Researcher: The target is the E2 component of pyruvate dehydrogenase (dihydrolipoamide acetyltransferase) from Nannocystis, possibly just one domain of it.

Its sequence is: MRHFKARPAGELSFFRRLALAAWDDPRDPSIHGTLELDATAALAHLETLHARTGERATLTHLVGRALAVVLSERPELHVLVRRGRLYPRAEVDIFFQVARADEHGCDLTGLVIRGADRKSITDIAREFGERLEQVRRDCDPQLGRTRRRLAALPPALLRPLQAAQDLLRYRLDLRVPGLPRDPFGSAAVTNLGMFGVRWAYAPLFPPAHWPILLLVGAVTPRPWIVEDDGEPRVAVRPVLPLHATLDHRVLDGVQAAGLSARIEELLLHPELLELPA

The starting design is a 93-residue minibinder: SKKIEQIYAEMAELQKEFLKELRALEREYAKADNMQIYLEEKYGKHPSHGYYHMMAKLERQIRAIQEEIQKKHAEFMEKFEPLLDRLEKEKNN

Predicted structure:
């Protein structure tokens, strides 16, 4: 007796039959979602931090800190997928994707803030700024030279090298000489809002093995419902769109909703990010 | 150029052999790693002397495999780096 019986093809619309013929099973486990929030409190908090400490922290740093706090609170999301298993991570390290200053010099790059759940927003901003200057200065150093030599290879020769590095780092848990053990960290934050992009979903970069990436979109003035003594009113507010790309092998829709709700809470009440995780 | 294509062919052959060796060692690593996970899941709450002995044995096996992989990686780089040098020289000609 067959466990599965097919629906008759005659019960399907033409467009359904066409879709079934046009596509195989999907292989990308990505889930995408957007959270829009009133950034008034977050922006005011960044100004307060700047006035108090002299450090110029940004929404990107704030979002990265918030993501780190959520990962520390939810260890089931703080994993590496390797060999069909989930491996808990010990350290909450956030990769901040940065654009290169010159299209002729370098491609997309980034930097990792280690232990971001244990660092204040201003510590993250200071470290980020210092590390960013090093990345920009080292665009053509010895380390950049090796990368440039490998990047000049045709794809047929580059792909086996990427496969070997992925095997060494993430399947075999080995340090590649001259490189950090986990160069991409636990999760990623990127910002296209600085280029005016309001809506985008960035892909999970396969060599990085991130289960979670947050994209910071452009803050724009928007009509928004605010409450005055429990009475809803329309006001113009700076609205921050956050766009997530999530690995469905690591989290489901309920867990994604929980992540979204907690990120929103932390960004609406940014003083919570000043507390230890 | 014919010289550049020859260098690419040599690179490809080195990569094939290295990946073949690396994947074979990865399979042995995975066996030992999976056994440690299995023993931890099954016996980790009530560990015995035999449990600790077997976990230590597997850890030594894993480290030996990792050392062999790093040796093979170094051997690969010793052969691959001169090909990168030759390629640079030909492209600058």
């Amino acid at each position: 007796m067959r466990h599965f019986k097919a629906r008759p093809a005659g019960e399907l619309s033409f467009f359904r039959r066409l879709a079934l013929a046009a596509w195989d099973d999907p292989r990308d486990p990505s889930i995408h979602g957007t959270l829009e929030l009133d950034a008034t409190a977050a922006l005011a908090h960044l100004e307060t931090l700047h006035a108090r400490t002299g450090e110029r922290a940004t929404l990107t740093h704030l979002v990265g800190r918030a993501l780190a706090v959520v990962l520390s609170e939810r260890p089931e999301l703080h994993v590496l997928v390797r060999r069909g298993r989930l491996y808990p991570r010990a350290e909450v390290d956030i990769f901040f994707q940065v654009a290169r200053a010159d299209e002729h010099g370098c491609d997309l790059t980034g930097l990792v803030i280690r232990g971001a759940d244990r660092k204040s927003i201003t510590d993250i901003a200071r470290e980020f700024g210092e590390r960013l200057e090093q990345v920009r200065r080292d665009c053509d150093p010895q380390l950049g030279r090796t990368r440039r030599r490998l990047a000049a290879l045709p794809p047929a020769l580059l792909r086996p090298l990427q496969a070997a590095q992925d095997l060494l780092r993430y399947r075999l848990d080995l340090r590649v000489p001259g490189l950090p053990r986990d160069p991409f960290g636990s999760a990623a934050v990127t910002n296209l809002g600085m280029f005016g992009v309001r809506w985008a979903y960035a892909p999970l970069f396969p060599p990085a093995h991130w289960p979670i990436l947050l994209l910071v979109g452009a803050v724009t003035p928007r009509p928004w419902i605010v409450e005055d003594d429990g009475e809803p009113r329309v006001a113009v507010r700076p609205v921050l769109p956050l766009h997530a790309t999530l690995d469905h092998r690591v989290l489901d829709g309920v867990q994604a909703a929980g992540l979204s709700a907690r990120i929103e809470e932390l960004l609406l009440h940014p003083e919570l990010l000043e507390l230890p995780a | 150029s014919k010289k550049i294509e020859q260098i690419y062919a040599e690179m490809a052959e080195l990569q094939k052999e290295f990946l073949k060796e690396l994947r074979a060692l990865e399979r042995e690593y995975a066996k030992a790693d999976n056994m440690q996970i299995y023993l931890e899941e099954k016996y980790g709450k009530h560990p015995s002397h035999g449990y600790y002995h077997m976990m230590a044995k597997l850890e030594r096996q894993i480290r030996a495999i990792q050392e062999e992989i790093q040796k093979k990686h170094a051997e690969f780089m010793e052969k691959f780096e001169p090909l990168l040098d030759r390629l640079e020289k030909e492209k600058n000609n």

What is the site like?

Modeller: It centres on a largely hydrophobic, helical stretch of the target from Leu157 to Leu172, with adjoining loops. Target arginines 83, 85, 145, 149 and 171 add positive charge, and the binder lays two helices across this surface. All structures and outcomes here are computed predictions, untested by experiment.

Researcher: Call the best design so far the template, and compare each candidate with it. What verdict would you give His73 to Phe, in the binder's second helix?

Modeller: Neutral; predicted binding is flat. Histidine rests against the target's Leu168 and Pro177, and phenylalanine keeps both while reaching Val176. Elsewhere, binder Gln15 stops packing against target Leu157. The more hydrophobic ring brings no net gain, so the starting design remains the template.

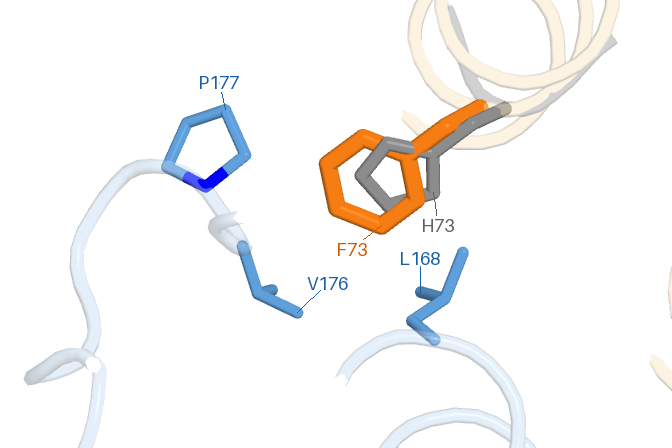
His73 to Phe, with the old side chain in gray, the new one in orange, and target Leu168, Val176 and Pro177 in blue. Dashes in these pictures mark polar contacts in a single prediction; a bond that most other predictions lack is treated as absent in the text.

Researcher: If Met11 to Arg, in the first helix, were the only difference from the template, would binding remain the same?

Modeller: No, it is predicted to fall sharply. Methionine lies against the target's Leu153 and Leu157, whereas the arginine candidate cannot be placed reliably. Presumably a charged group is costly to bury against those leucines. Met11 stays.

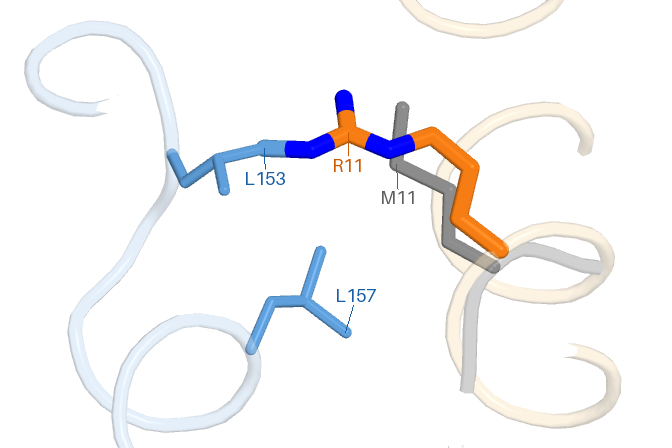
Met11 to Arg, with target Leu153 and Leu157.

Researcher: Verdict on Tyr29 to Lys, further along that helix?

Modeller: Detrimental to predicted binding, so tyrosine stays. Its ring covers target Leu172, while lysine finds no lasting partner. Binder Asp33 also loses its salt bridge to target Arg83 and its hydrogen bond to Tyr87, and binder Gln66 releases the Leu172 backbone. The ring may both shield the leucine and steady the polar contacts nearby.

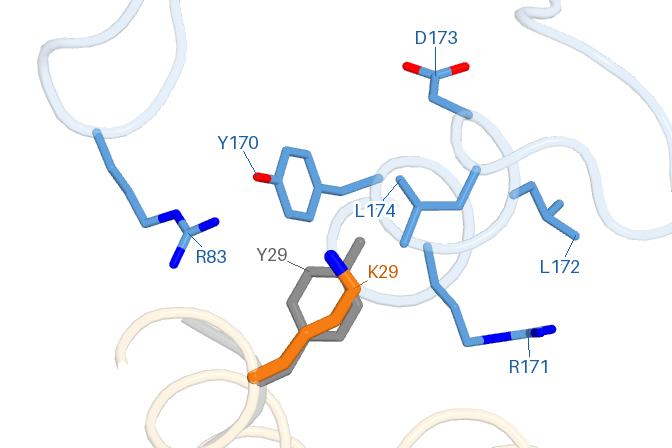
Tyr29 to Lys, with target Arg83 and the stretch from Tyr170 to Leu174.

Researcher: A colleague thinks His73 to Ser would bind more poorly than the template. What is your opinion?

Modeller: Predicted binding is comparable. Serine only grazes target Leu168 and gives up histidine's contact with Pro177. Together with the phenylalanine result, this suggests that side-chain size matters little here. The template is unchanged.

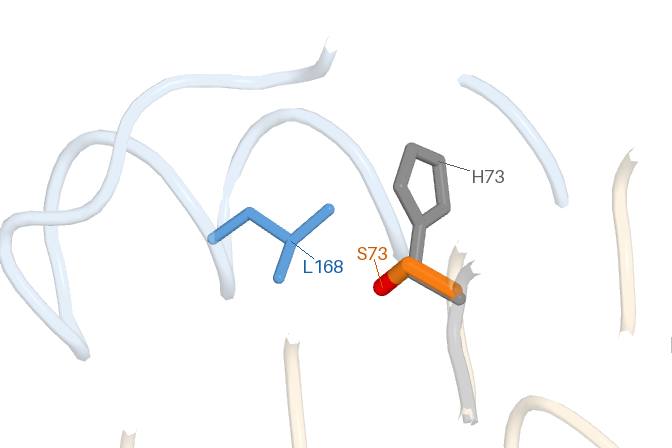
His73 to Ser near target Leu168, with the old binder laid onto the new pose.

Researcher: Suppose Glu88 to Asp were introduced near the end of the second helix. What would happen?

Modeller: Little change in binding is expected. Glutamate forms salt bridges with target Arg145 and Arg149, and the shorter aspartate holds only Arg149. Binder Gln66 also loses its hydrogen bond to the target's Leu172 backbone. Reaching Arg145 seems dispensable, but the substitution is not kept.

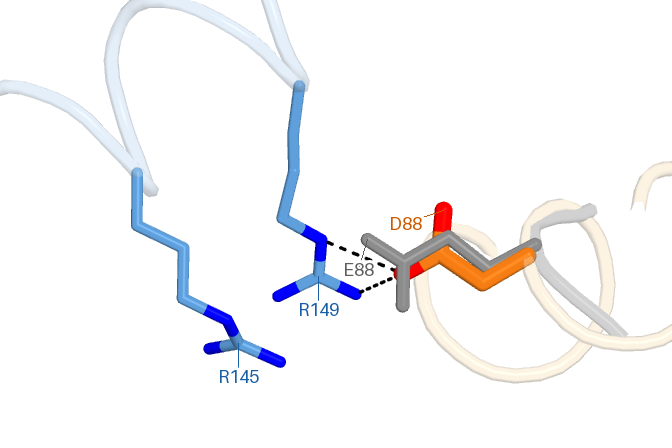
Glu88 to Asp, with target Arg145 and Arg149.

Researcher: Does Glu26 to Leu, in the first helix, lose, keep or gain affinity?

Modeller: It loses a great deal of predicted affinity. Glutamate fits against the target's Leu167, Arg171 and Leu172, and its carboxylate pairs with Arg171. With leucine, no dependable bound arrangement emerges. Leucine offers hydrophobic surface but cannot balance the arginine's charge, which is the likely problem. Glu26 stays.

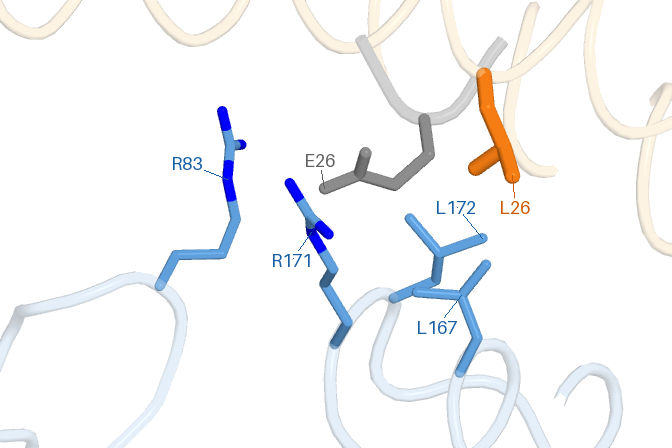
Glu26 to Leu, with target Arg83, Leu167, Arg171 and Leu172.

Researcher: How would you judge Gln15 to Glu, also in the first helix?

Modeller: Neutral; modelled binding is level, and glutamine stays. Its amide hydrogen-bonds to the backbone of target Leu157. Glutamate loses that bond but still lies against Leu157 and Pro160, and adds Leu161. Its similar shape may be enough.

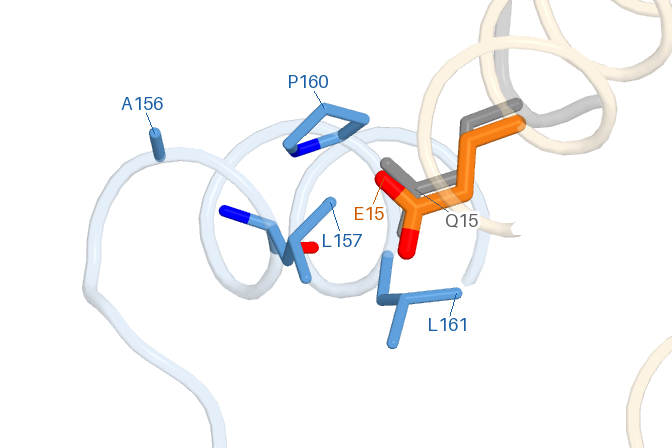
Gln15 to Glu, with target Ala156, Leu157, Pro160 and Leu161.

Researcher: With Asn34 to Thr as the only difference, would binding remain the same?

Modeller: Yes, it is predicted to stay about the same. Asparagine, late in the first helix, hydrogen-bonds to target Arg85, while threonine makes no persistent contact. That bond may be worth little because water can replace it. The template keeps Asn34.

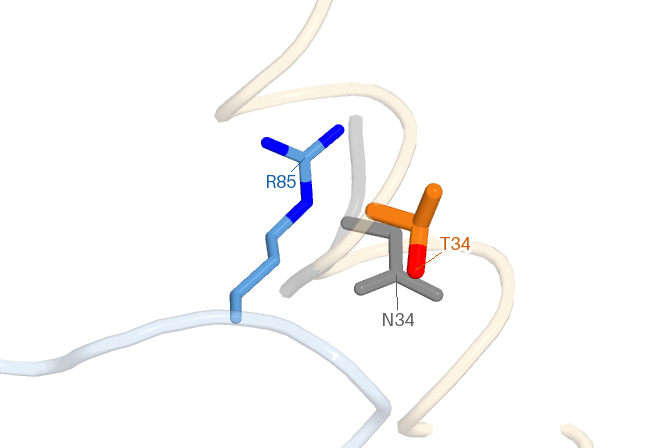
Asn34 to Thr, with target Arg85.

Researcher: Verdict on Gln70 to Leu, in the second helix?

Modeller: Beneficial in the prediction, and this candidate becomes the template. Glutamine leans on target Leu174, whereas leucine meets Val176 in the same loop. Binder His73 now reaches Val176 too, although binder Gln66 loses its bond to the target's Leu172 backbone. A nonpolar side chain plausibly suits this hydrophobic part of the loop better than an amide does.

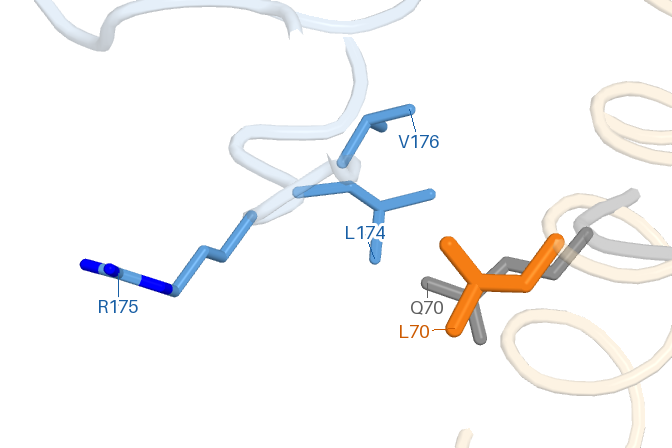
Gln70 to Leu, with target Leu174, Arg175 and Val176.

Researcher: My colleague expects Ile37 to Glu, in the first helix, to bind less well than this new template. Do you agree?

Modeller: No, computed binding is comparable. Isoleucine rests on target Arg85, and glutamate keeps that contact while adding a salt bridge. However, binder Glu41 loses its own bridge to Arg85, so the arginine seems merely to swap partners. Ile37 stays.

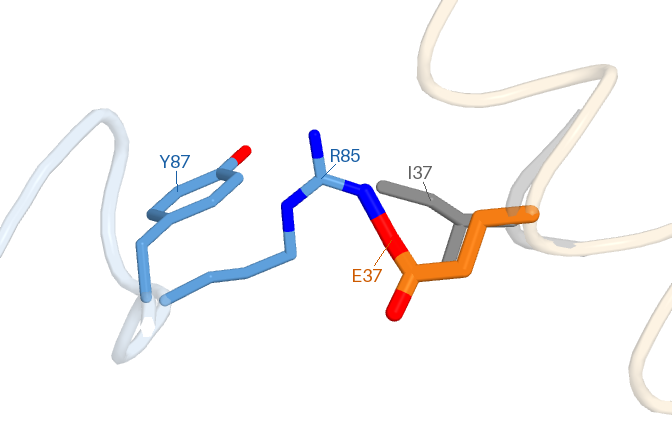
Ile37 to Glu, with target Arg85 and Tyr87.

Researcher: Suppose Glu81 to Gln were introduced in the second helix. What then?

Modeller: Predicted binding hardly changes. Either side chain only brushes target Arg149, so the charge probably contributes little. Binder Leu84 trades its packing against that arginine for a hydrogen bond from its own backbone. The substitution is not carried forward.

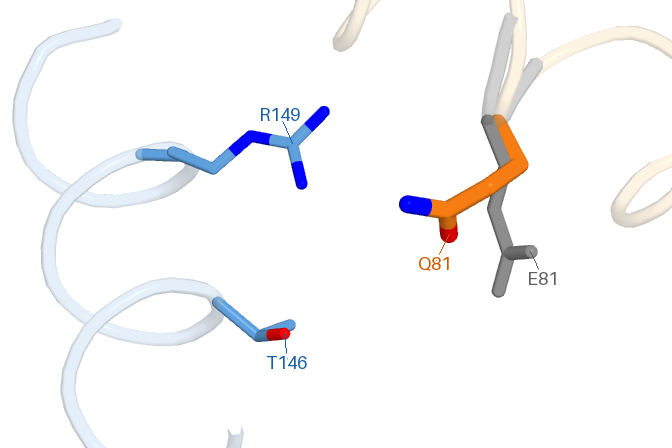
Glu81 to Gln, with target Thr146 and Arg149.

Researcher: Does Tyr51 to Phe lose, keep or gain affinity?

Modeller: Predicted affinity is preserved. Neither ring at this second-helix position makes sustained contact with the target, so removing the hydroxyl takes nothing evident from the interface. The template stands.

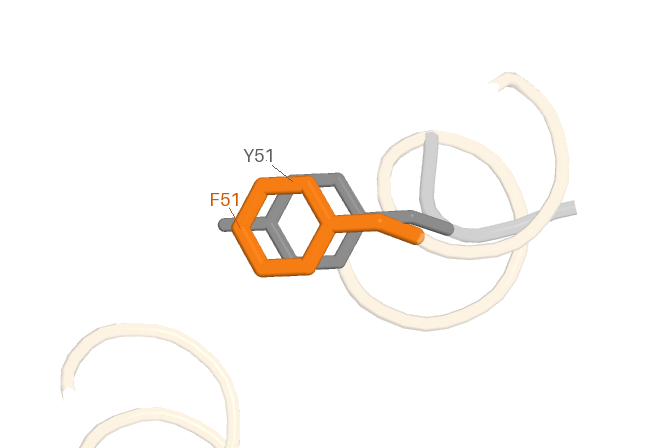
Tyr51 to Phe, with no target residue close enough to be drawn.

Researcher: What verdict would you give Ile69 to Ala, in the second helix?

Modeller: Favourable; predicted binding rises by a large margin. Isoleucine presses against target Leu172 and Leu174, while alanine only skims them and Leu168. The gains appear elsewhere: binder Glu26 adds a salt bridge to target Arg83, and binder Gln66 hydrogen-bonds to the target backbone at Leu172 and Asp173. Meanwhile, binder Glu41 loses its bridge to target Arg85, and binder Leu70 leaves target Val176.

My inference is that the bulky, branched isoleucine holds the surfaces slightly apart, and alanine lets the polar groups settle into place. The template now carries both Ala69 and Leu70.

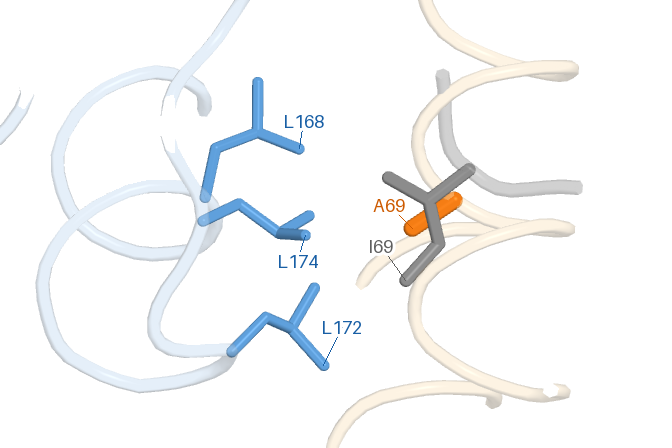
Ile69 to Ala, with target Leu168, Leu172 and Leu174.

Researcher: If Tyr8 to Met, early in the first helix, were the only difference from that template, would binding remain the same?

Modeller: Yes, roughly, in the prediction. Both side chains cover target Pro154 and Leu157, suggesting that nonpolar surface serves without an aromatic ring. Binder Glu88 gains packing against target Arg149 and loses its bridge to Arg145. Tyr8 stays.

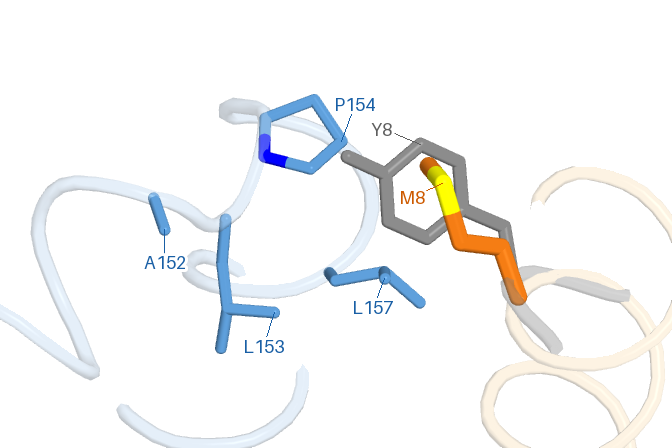
Tyr8 to Met, with target Ala152, Leu153, Pro154 and Leu157.

Researcher: Verdict on Phe76 to Asn, in the second helix?

Modeller: Neutral, as modelled. Phenylalanine touches target Leu161, and asparagine has no stable partner. Binder Gln15 picks up Leu161 while losing its bond to the target's Leu157 backbone. That may compensate, but the contacts do not fully explain why losing the ring costs so little. Phe76 is retained.

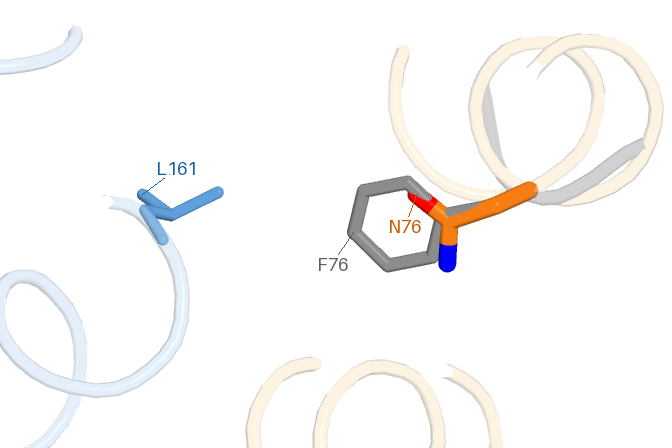
Phe76 to Asn, with target Leu161.

Researcher: Is it true, as my colleague thinks, that Ile65 to Val binds more poorly than the template?

Modeller: No, expected binding is similar. Both residues at this second-helix position make only glancing contact with target Leu172, so the missing carbon probably matters little. Further away, binder Gln15 gains contact with target Leu161. The template keeps isoleucine.

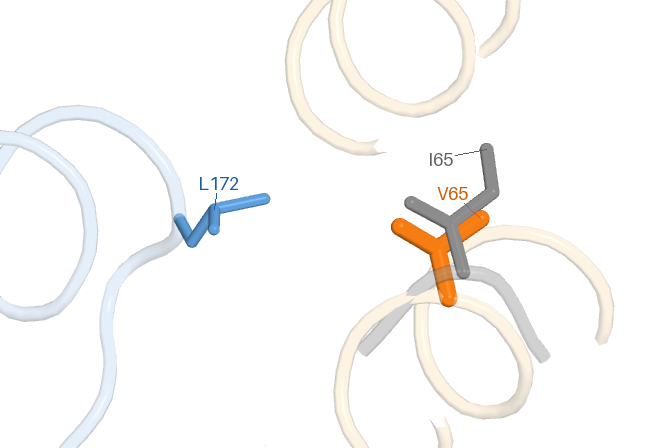
Ile65 to Val, with target Leu172.

Researcher: Suppose Phe18 to Gln were introduced in the first helix. What would happen to binding?

Modeller: Very little, according to the prediction. The ring sits over target Ala164, which glutamine scarcely reaches, and binder Leu22 loses contact with target Leu167. The surrounding interface may be enough to absorb these losses. The substitution is not kept.

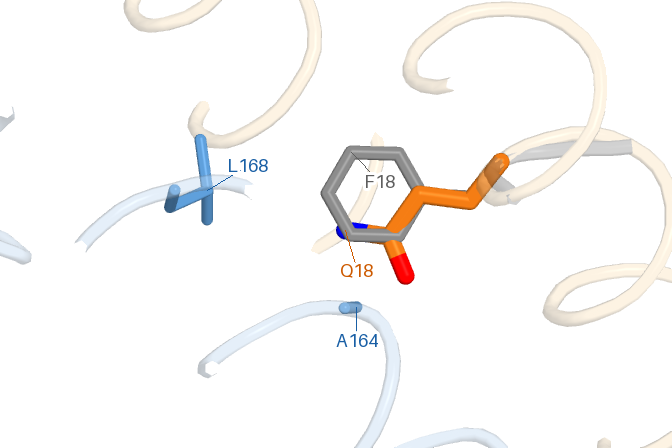
Phe18 to Gln, with target Ala164 and Leu168.

Researcher: Which design ranks highest overall?

Modeller: The one combining Gln70 to Leu with Ile69 to Ala. It is predicted to bind far better than the starting design, and its interface is modelled with confidence.

Its sequence is: SKKIEQIYAEMAELQKEFLKELRALEREYAKADNMQIYLEEKYGKHPSHGYYHMMAKLERQIRAIQEEALKKHAEFMEKFEPLLDRLEKEKNN

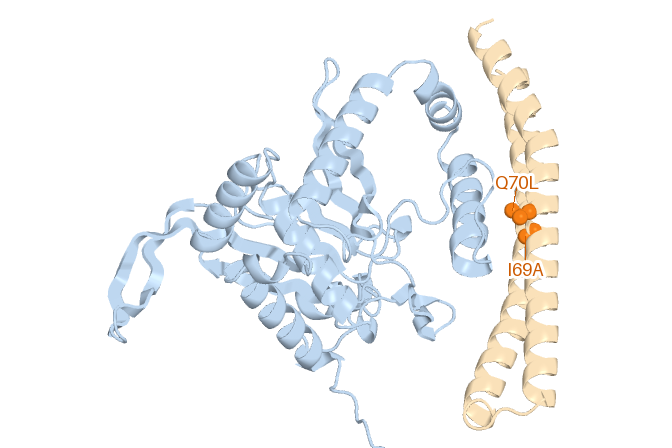
The whole final complex, with the target in pale blue, the binder in pale orange, and the side chains that differ from the start as orange spheres.

Researcher: So what does this target want from a binder?

Modeller: On the binder's first helix, the predictions favour a hydrophobic Met11 against target Leu153 and Leu157, an acidic Glu26 beside target Arg171 and Arg83, and an aromatic Tyr29 over target Leu172. These appear to carry the interface, though each is compared with only one alternative. On the second helix, they favour a small residue at 69, apparently leaving room for Gln66 to reach the target backbone, and a nonpolar one at 70, facing the target loop from Leu174 to Pro177.

Binder positions 8, 15, 18, 34, 37, 51, 65, 73, 76, 81 and 88 tolerate the individual substitutions discussed, so a contact gained or lost need not change predicted binding. The predictions argue against a positive charge at 11 or 29, a hydrophobic replacement for the acid at 26, and branched bulk at 69.